# Reading an antibody interface with a PemK/MazF toxin

The target is a PemK/MazF family toxin from a type II toxin-antitoxin system of Actinomycetes.

Target sequence: MRRGELWLYHPHGSSPPRTVVLISSDGINESPRPWLIAAELLEQDPQDILAVPLGSLGWVHAGNIGRIYRGWLAERVDEADAETMDRLDTALRAAMDL

The site spans strands, loops and helices, mixing aromatic and charged side chains. The binder is an antibody Fv.

Starting design: VH: EVQLVQSGAEVKKPGASVKVSCKASGYTLTDFNMHWVRQAPGQGLEWIGGIDPKYGITFYRRKFQGRVTMTADTSTSTVYMELSSLRSEDTAVYYCARHEKRRLYLGYWGQGTLVTVSS VL: DVQVTQSPSSLSASVGDRVTITCRSSESYTELYDITTLSWYLHKPGKAPQLLIYEASNRASGVPDRFSGSGSGTDFTLTISSLQPEDFATYYCQQADIDSATFGQGTKVEIK

The two are predicted to dock like this:
Amino acid sequence: MRRGELWLYHPHGSSPPRTVVLISSDGINESPRPWLIAAELLEQDPQDILAVPLGSLGWVHAGNIGRIYRGWLAERVDEADAETMDRLDTALRAAMDL
Amino acid sequence: EVQLVQSGAEVKKPGASVKVSCKASGYTLTDFNMHWVRQAPGQGLEWIGGIDPKYGITFYRRKFQGRVTMTADTSTSTVYMELSSLRSEDTAVYYCARHEKRRLYLGYWGQGTLVTVSS
Amino acid sequence: DVQVTQSPSSLSASVGDRVTITCRSSESYTELYDITTLSWYLHKPGKAPQLLIYEASNRASGVPDRFSGSGSGTDFTLTISSLQPEDFATYYCQQADIDSATFGQGTKVEIK
Repeated sequence: MRRGELWLYHPHGSSPPRTVVLISSDGINESPRPWLIAAELLEQDPQDILAVPLGSLGWVHAGNIGRIYRGWLAERVDEADAETMDRLDTALRAAMDL
Repeated sequence: EVQLVQSGAEVKKPGASVKVSCKASGYTLTDFNMHWVRQAPGQGLEWIGGIDPKYGITFYRRKFQGRVTMTADTSTSTVYMELSSLRSEDTAVYYCARHEKRRLYLGYWGQGTLVTVSS
Repeated sequence: DVQVTQSPSSLSASVGDRVTITCRSSESYTELYDITTLSWYLHKPGKAPQLLIYEASNRASGVPDRFSGSGSGTDFTLTISSLQPEDFATYYCQQADIDSATFGQGTKVEIK
């Protein structure tokens, strides 16, 4: 699992699945931790300066992030390109005053 | 082939400390978290806390905060739990247990260590 | 702290009986960013606990298919479809998140 991958995710093992973008570092992704940091893929434009479009798939809002459980990741469905991840990184830094 | 082998039984007086060891084999210690669970006589299982041995990060149940210390020695593949200021209600069998494949459940358990606290 | 309550506290049953044990959490975990899981363990005196079910419904490796788990939110069930002599033990549910865990008080299954 790498930063920028899009995965189907089943919160609490239940349906329906949600799509998430992995945003945690390789250090976290390779650790013994049972969690990753991810952002929900939104189907509608939040119309917010912290929102980043992910091609035709939807949007990610840099303020809507959190921990998810590895055990409920189902399958990798896509990967955001480097340009998209640069925009998301900028939005994350702005949201956190970094 | 994963095995967790704990140190032997201990008898302690109130106010003393005890340090229980848990030697891991069959895997790389730093790839998984280790937890400690106890069972007092006539009681159920009680979670104490755990350690991420890669970074030395610990997390303790609030009731044990300040009395418990968990450490790891990666060179010997051993995790330790030390409980201080012992009381008679700390009499219990203490288990180490490993998380399964970076998950939130305990798939492998040590054989248990009886700690008896008596005056 | 999350509180987890099992019922019944004990039961008596015969070999071949269907046994049902329930576990109720004081908090419901249904939000996307909540990571709380429920597991079931078997424990016999003088032996280490044994994982039976993880993530509410998945059998651990080597666990017979007479054991099944179900439930979500606050209410969870362990079922033993046909009780065997080796199944007389105390059963615990455990609710865990990243940095905490809570066991239920246990259900002792005794031979009738």

Numbering is sequential along each chain. Antibody residues are marked heavy or light, and unmarked residues belong to the target. Every structure and binding effect here is inferred by computation, not measured. Each trial is compared with the parent, the best design so far.

## Trial 1: light T37V

Light T37 rests against the target's Y69 and W72. What happens when valine replaces its hydroxyl with a methyl?

Prediction: Computed binding goes up sharply, and this variant becomes the parent. Valine keeps both contacts and probably suits the aromatic rings better, being nonpolar and similar in size. Heavy D31 and heavy F32 also gain contact with P32, and heavy R102 adds a backbone hydrogen bond to it.

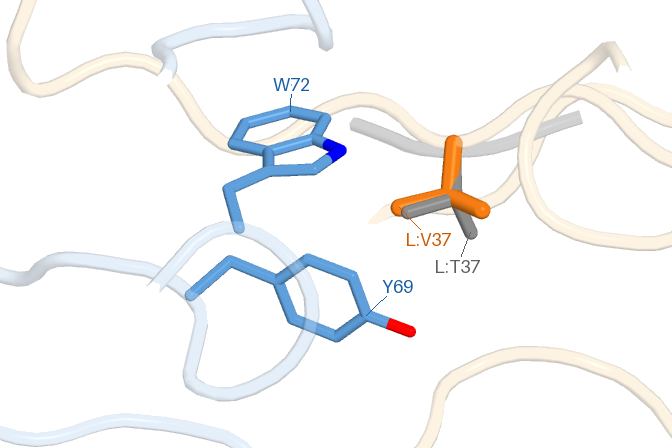
Light T37V beside Y69 and W72, with the old side chain gray, the new one orange and target residues blue. Throughout, dashed lines are the polar contacts of just the one model drawn; the discussion ignores those that don't recur across predictions.

## Trial 2: heavy R103K / light E55T

Heavy R103 only grazes the target, while light E55 lies against Y69 and hydrogen-bonds to it. How do lysine and threonine compare?

Prediction: The pair is strongly disfavored by the calculation, and no reliable complex emerges. Threonine may be too short to reach Y69, though either mutation could contribute.

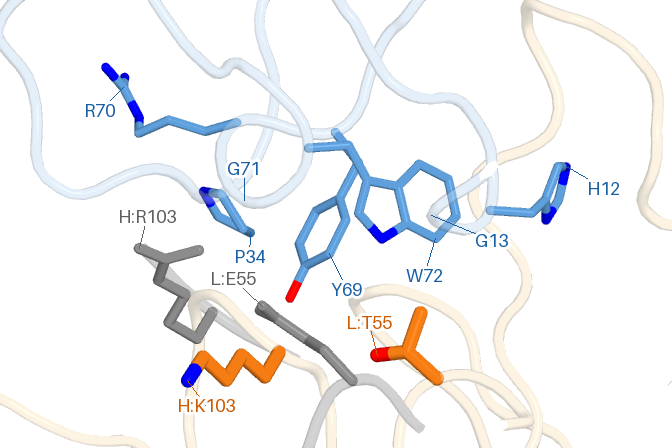
Heavy R103K / light E55T near P34, Y69, R70 and G71.

## Trial 3: light Y33L

Light Y33 contacts N64, I65, G66 and I68, hydrogen-bonding to N64 and the backbones of E40 and N64. What does leucine do here?

Prediction: Predicted binding is much weaker. Leucine touches only G66, suggesting that this spot needs tyrosine's broad ring, its hydroxyl, or both.

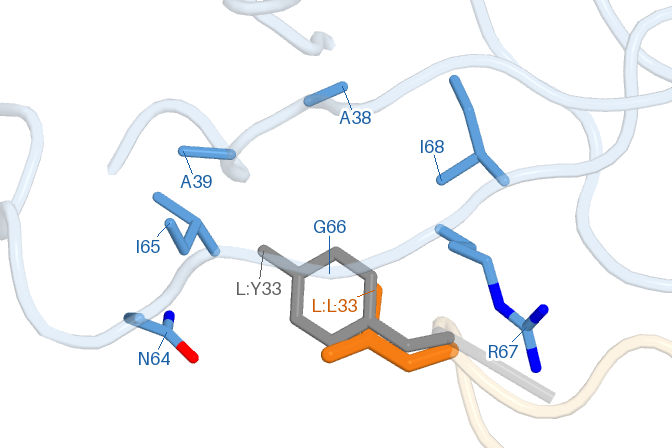
Light Y33L with N64, I65, G66 and I68.

## Trial 4: light Y29A

Light Y29 hydrogen-bonds to H12 through its backbone. What follows from trimming this tyrosine to alanine?

Prediction: Computed binding is about the same, and the parent stays. The hydrogen bond survives, presumably because it does not depend on the ring.

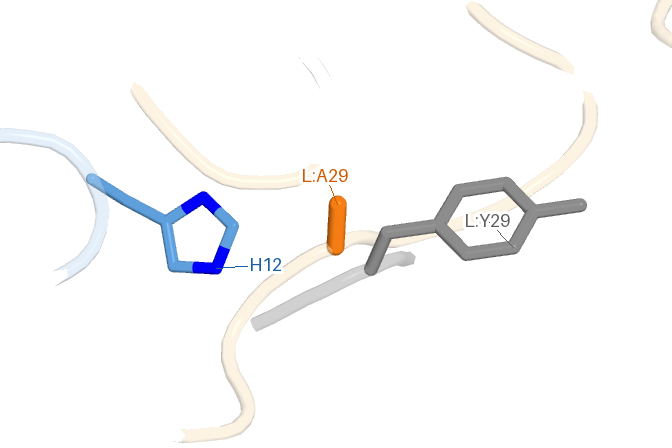
Light Y29A beside H12.

## Trial 5: light Y33G / light I35T

Light Y33 makes its hydrogen bonds around N64, and light I35 lies along R67, I68 and Y69. What if they become glycine and threonine?

Prediction: This variant underperforms badly in silico and cannot be placed with confidence. Losing the tyrosine may be enough, judging from trial 3, so threonine's effect is unknown.

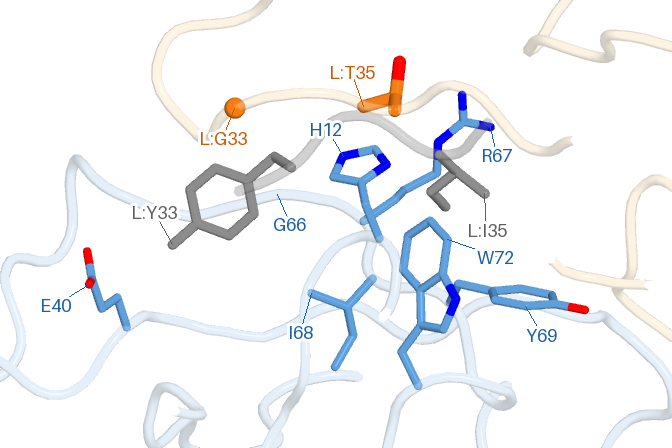
Light Y33G / light I35T laid onto the parent's pose, near E40, G66, R67, I68 and Y69.

## Trial 6: light Y29K / light T36D

Light Y29 meets H12 through its backbone, and light T36 only brushes H12 and W72. How does a charge at each position fare?

Prediction: The pair is favored by the calculation and carried forward. Light D36 presses against H12 and hydrogen-bonds to it. Light K29 keeps its backbone bond to H12, while light D34 loses one. Aspartate, a good acceptor for histidine, plausibly supplies the gain, but neither mutation is tested alone.

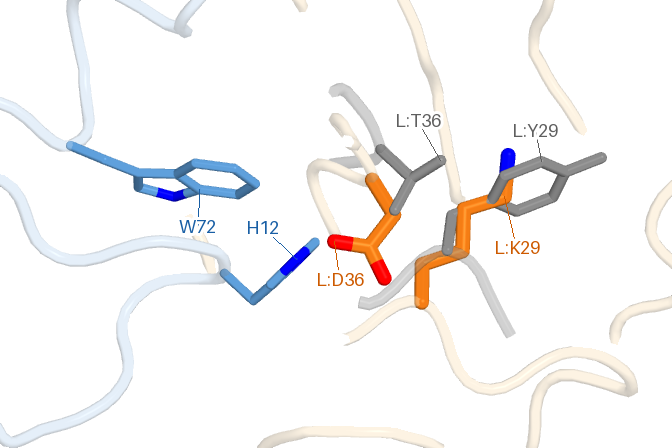
Light Y29K / light T36D with H12 and W72.

## Trial 7: light V37A

Light V37 touches both Y69 and W72. What changes with alanine, also nonpolar but smaller?

Prediction: The mutation is expected to reduce affinity greatly. Alanine reaches Y69 but not W72, so filling this space appears to matter.

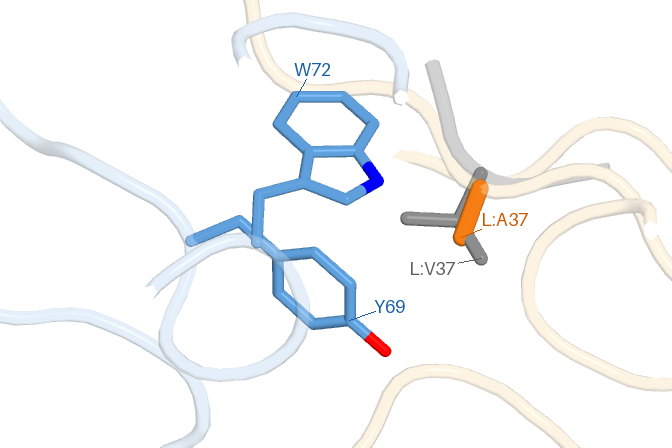
Light V37A beside Y69 and W72.

## Trial 8: light L32I / light V37K

Light L32 sits against Y9, P11, R18 and E40, and light V37 against Y69 and W72. What do isoleucine and lysine bring?

Prediction: Computed binding goes down steeply, leaving no trustworthy pose. A long, charged lysine probably fits poorly against the two rings, although isoleucine may share the cost.

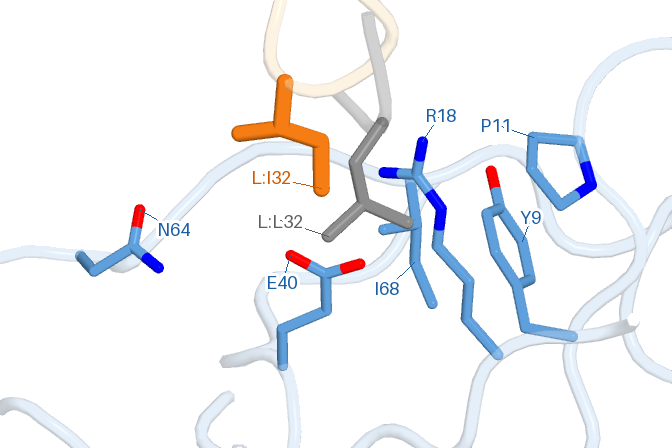
Light L32I with Y9, P11, R18 and E40.

## Trial 9: heavy K54E / light L32F

Heavy K54 skims R33, and light L32 occupies the patch around Y9 and R18. What comes of reversing the charge at one and introducing a ring at the other?

Prediction: Predicted binding is stronger, and both mutations enter the parent. Heavy E54 forms a salt bridge with R33, while light F32 retains leucine's contacts and adds V20. Charge pairing and fuller packing may both help, but their shares are unresolved.

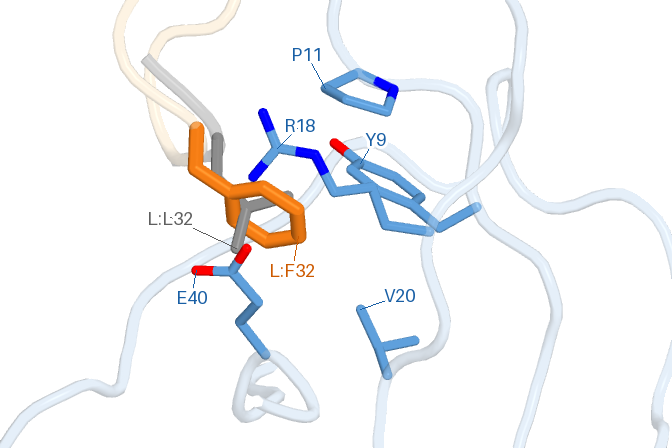
Light L32F with Y9, P11, R18, V20 and E40.

## Trial 10: heavy D52E / light V37L

Heavy D52 also forms a salt bridge with R33, and light V37 meets Y69 and W72. What if each grows by one carbon?

Prediction: The calculation strongly disfavors the pair and yields no dependable complex. Leucine may crowd the rings, or glutamate may misalign the salt bridge.

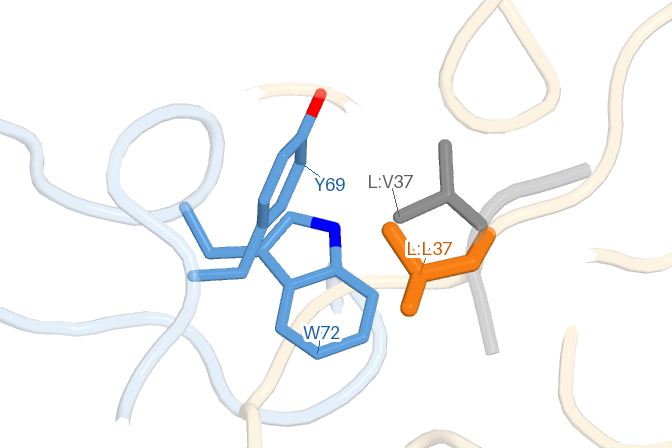
Light V37L laid onto the parent's pose, beside Y69 and W72.

## Trial 11: heavy Y105F / light I98L

Heavy Y105 scarcely reaches Y69, while light I98 leans on W35 and R67. What is the effect of removing a hydroxyl and moving a branch?

Prediction: Predicted binding is essentially unchanged, so the parent is retained. Light L98 keeps both partners. Heavy F105 has no consistent contact, probably having had little to lose.

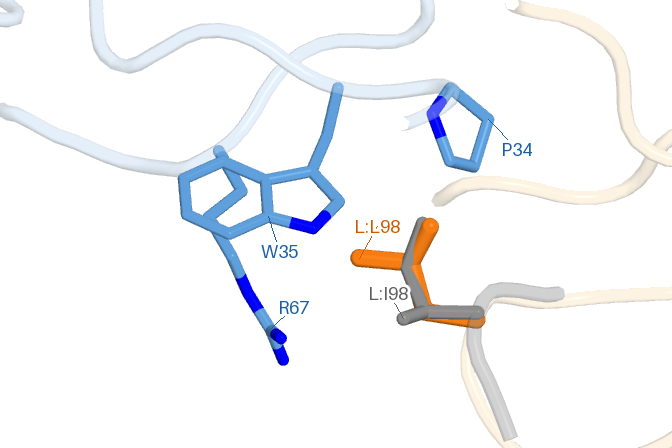
Light I98L near P34, W35 and R67.

## Trial 12: light F32I / light D34N

Light F32 covers Y9, P11, R18, V20 and E40, while light D34 only grazes H12 and W72. How do isoleucine and asparagine perform?

Prediction: They underperform in silico. Light N34 gains a backbone hydrogen bond to H12 and light I35 picks up R67, but light I32 loses P11 and V20. That lost packing likely outweighs the gains.

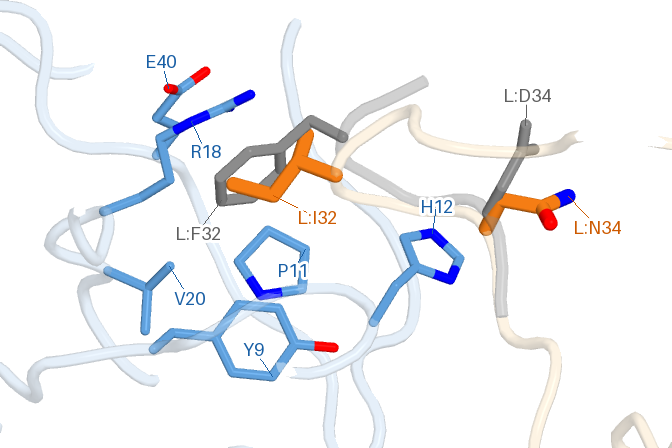
Light F32I / light D34N with Y9, P11, H12, R18 and V20.

## Trial 13: heavy R102T / heavy R103Y

Heavy R102 hydrogen-bonds to the backbones of E30, S31 and P32, and lies against P32 and the likewise positive R70. Heavy R103 touches G71. What happens when both become neutral?

Prediction: Computed binding goes down. Heavy T102 contacts P32, R33 and R70 without those hydrogen bonds, heavy Y103 only brushes P34 and Y69, and heavy K101 loses P32. The bonds may be worth more than any relief from repulsion, though the mutations are not separated.

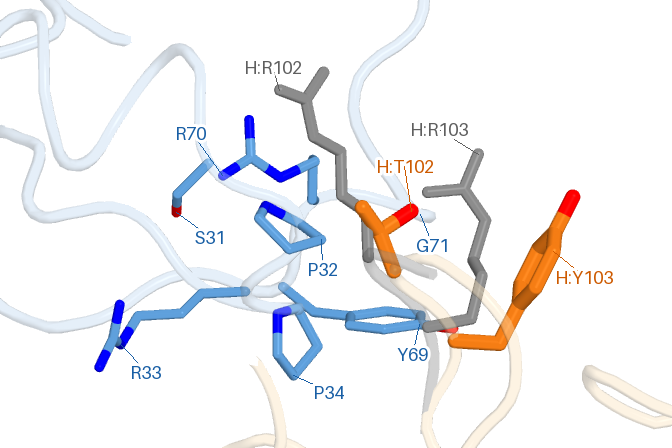
Heavy R102T / heavy R103Y near S31, P32, R33, R70 and G71.

## Trial 14: heavy Y55Q / light I98Y

Heavy Y55 makes glancing contact with R33, and light I98 rests on W35 and R67. What follows when one gives up a ring and the other acquires one?

Prediction: The pair is expected to reduce affinity. Light Y98 adds P34 and Y69 as neighbors and hydrogen-bonds to the backbones of I68 and Y69. However, both salt bridges to R33 disappear, and heavy F32 loses P32. The larger residue may shift the heavy chain, though glutamine could also be responsible.

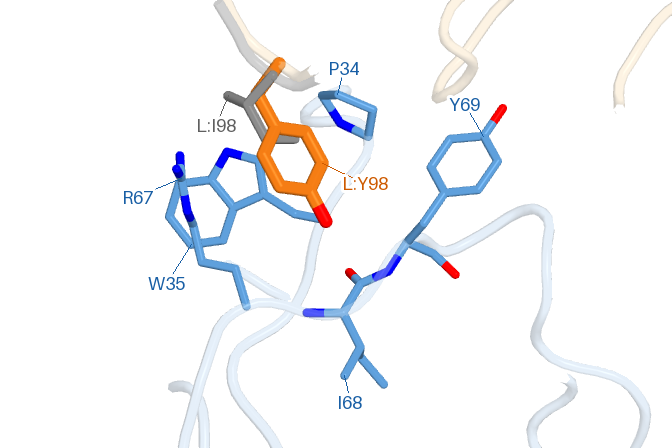
Light I98Y with P34, W35, R67, I68 and Y69.

## Trial 15: light E31T

Light E31 hydrogen-bonds to H12 through its backbone. What does threonine change?

Prediction: Predicted binding is weaker. The backbone bond persists, so the contacts do not explain this result.

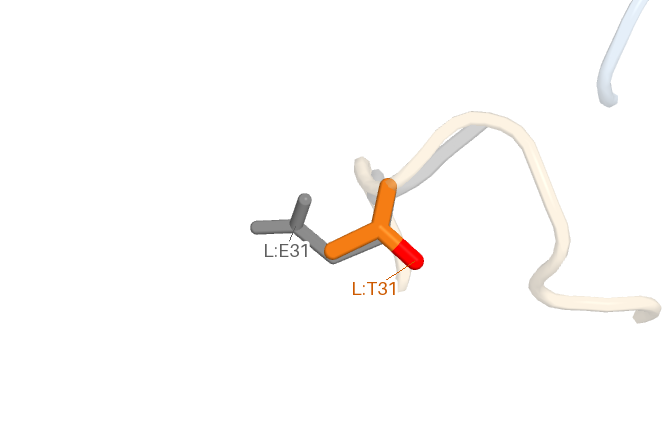
Close-up of light E31T.

## The best design

The best design comes from trial 9 and carries heavy K54E / light Y29K / light L32F / light T36D / light V37 (from light T37V). It far outperforms the start in silico, with a confidently modelled interface.

Final design: VH: EVQLVQSGAEVKKPGASVKVSCKASGYTLTDFNMHWVRQAPGQGLEWIGGIDPEYGITFYRRKFQGRVTMTADTSTSTVYMELSSLRSEDTAVYYCARHEKRRLYLGYWGQGTLVTVSS VL: DVQVTQSPSSLSASVGDRVTITCRSSESKTEFYDIDVLSWYLHKPGKAPQLLIYEASNRASGVPDRFSGSGSGTDFTLTISSLQPEDFATYYCQQADIDSATFGQGTKVEIK

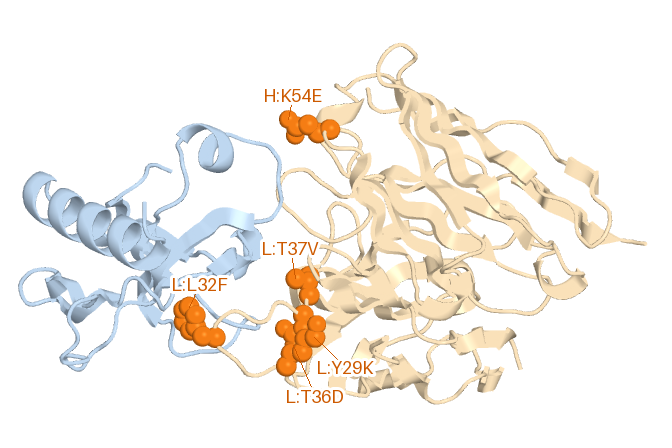
The final complex, with the target pale blue, the binder pale orange and side chains that differ from the start as orange spheres.

## What this target wants

On the light chain, the predictions favor valine at 37 against Y69 and W72, and tyrosine at 33 to pack and hydrogen-bond around N64. Single mutations support both, as well as keeping light E31. Paired mutations suggest phenylalanine at light 32, aspartate at light 36 facing H12, and glutamate at light 55 facing Y69. Light 29 appears tolerant, and light 98 accepts isoleucine or leucine.

On the heavy chain, the predictions favor the acidic heavy D52 and heavy E54 around R33, and arginine at heavy 102 to reach the backbone of E30 and S31. This evidence also comes from pairs.

The calculations argue against shrinking light Y33 or making light V37 smaller or polar. Less certainly, they discourage longer side chains at light 37 and added bulk at light 98, where new contacts coincide with losing the salt bridges to R33.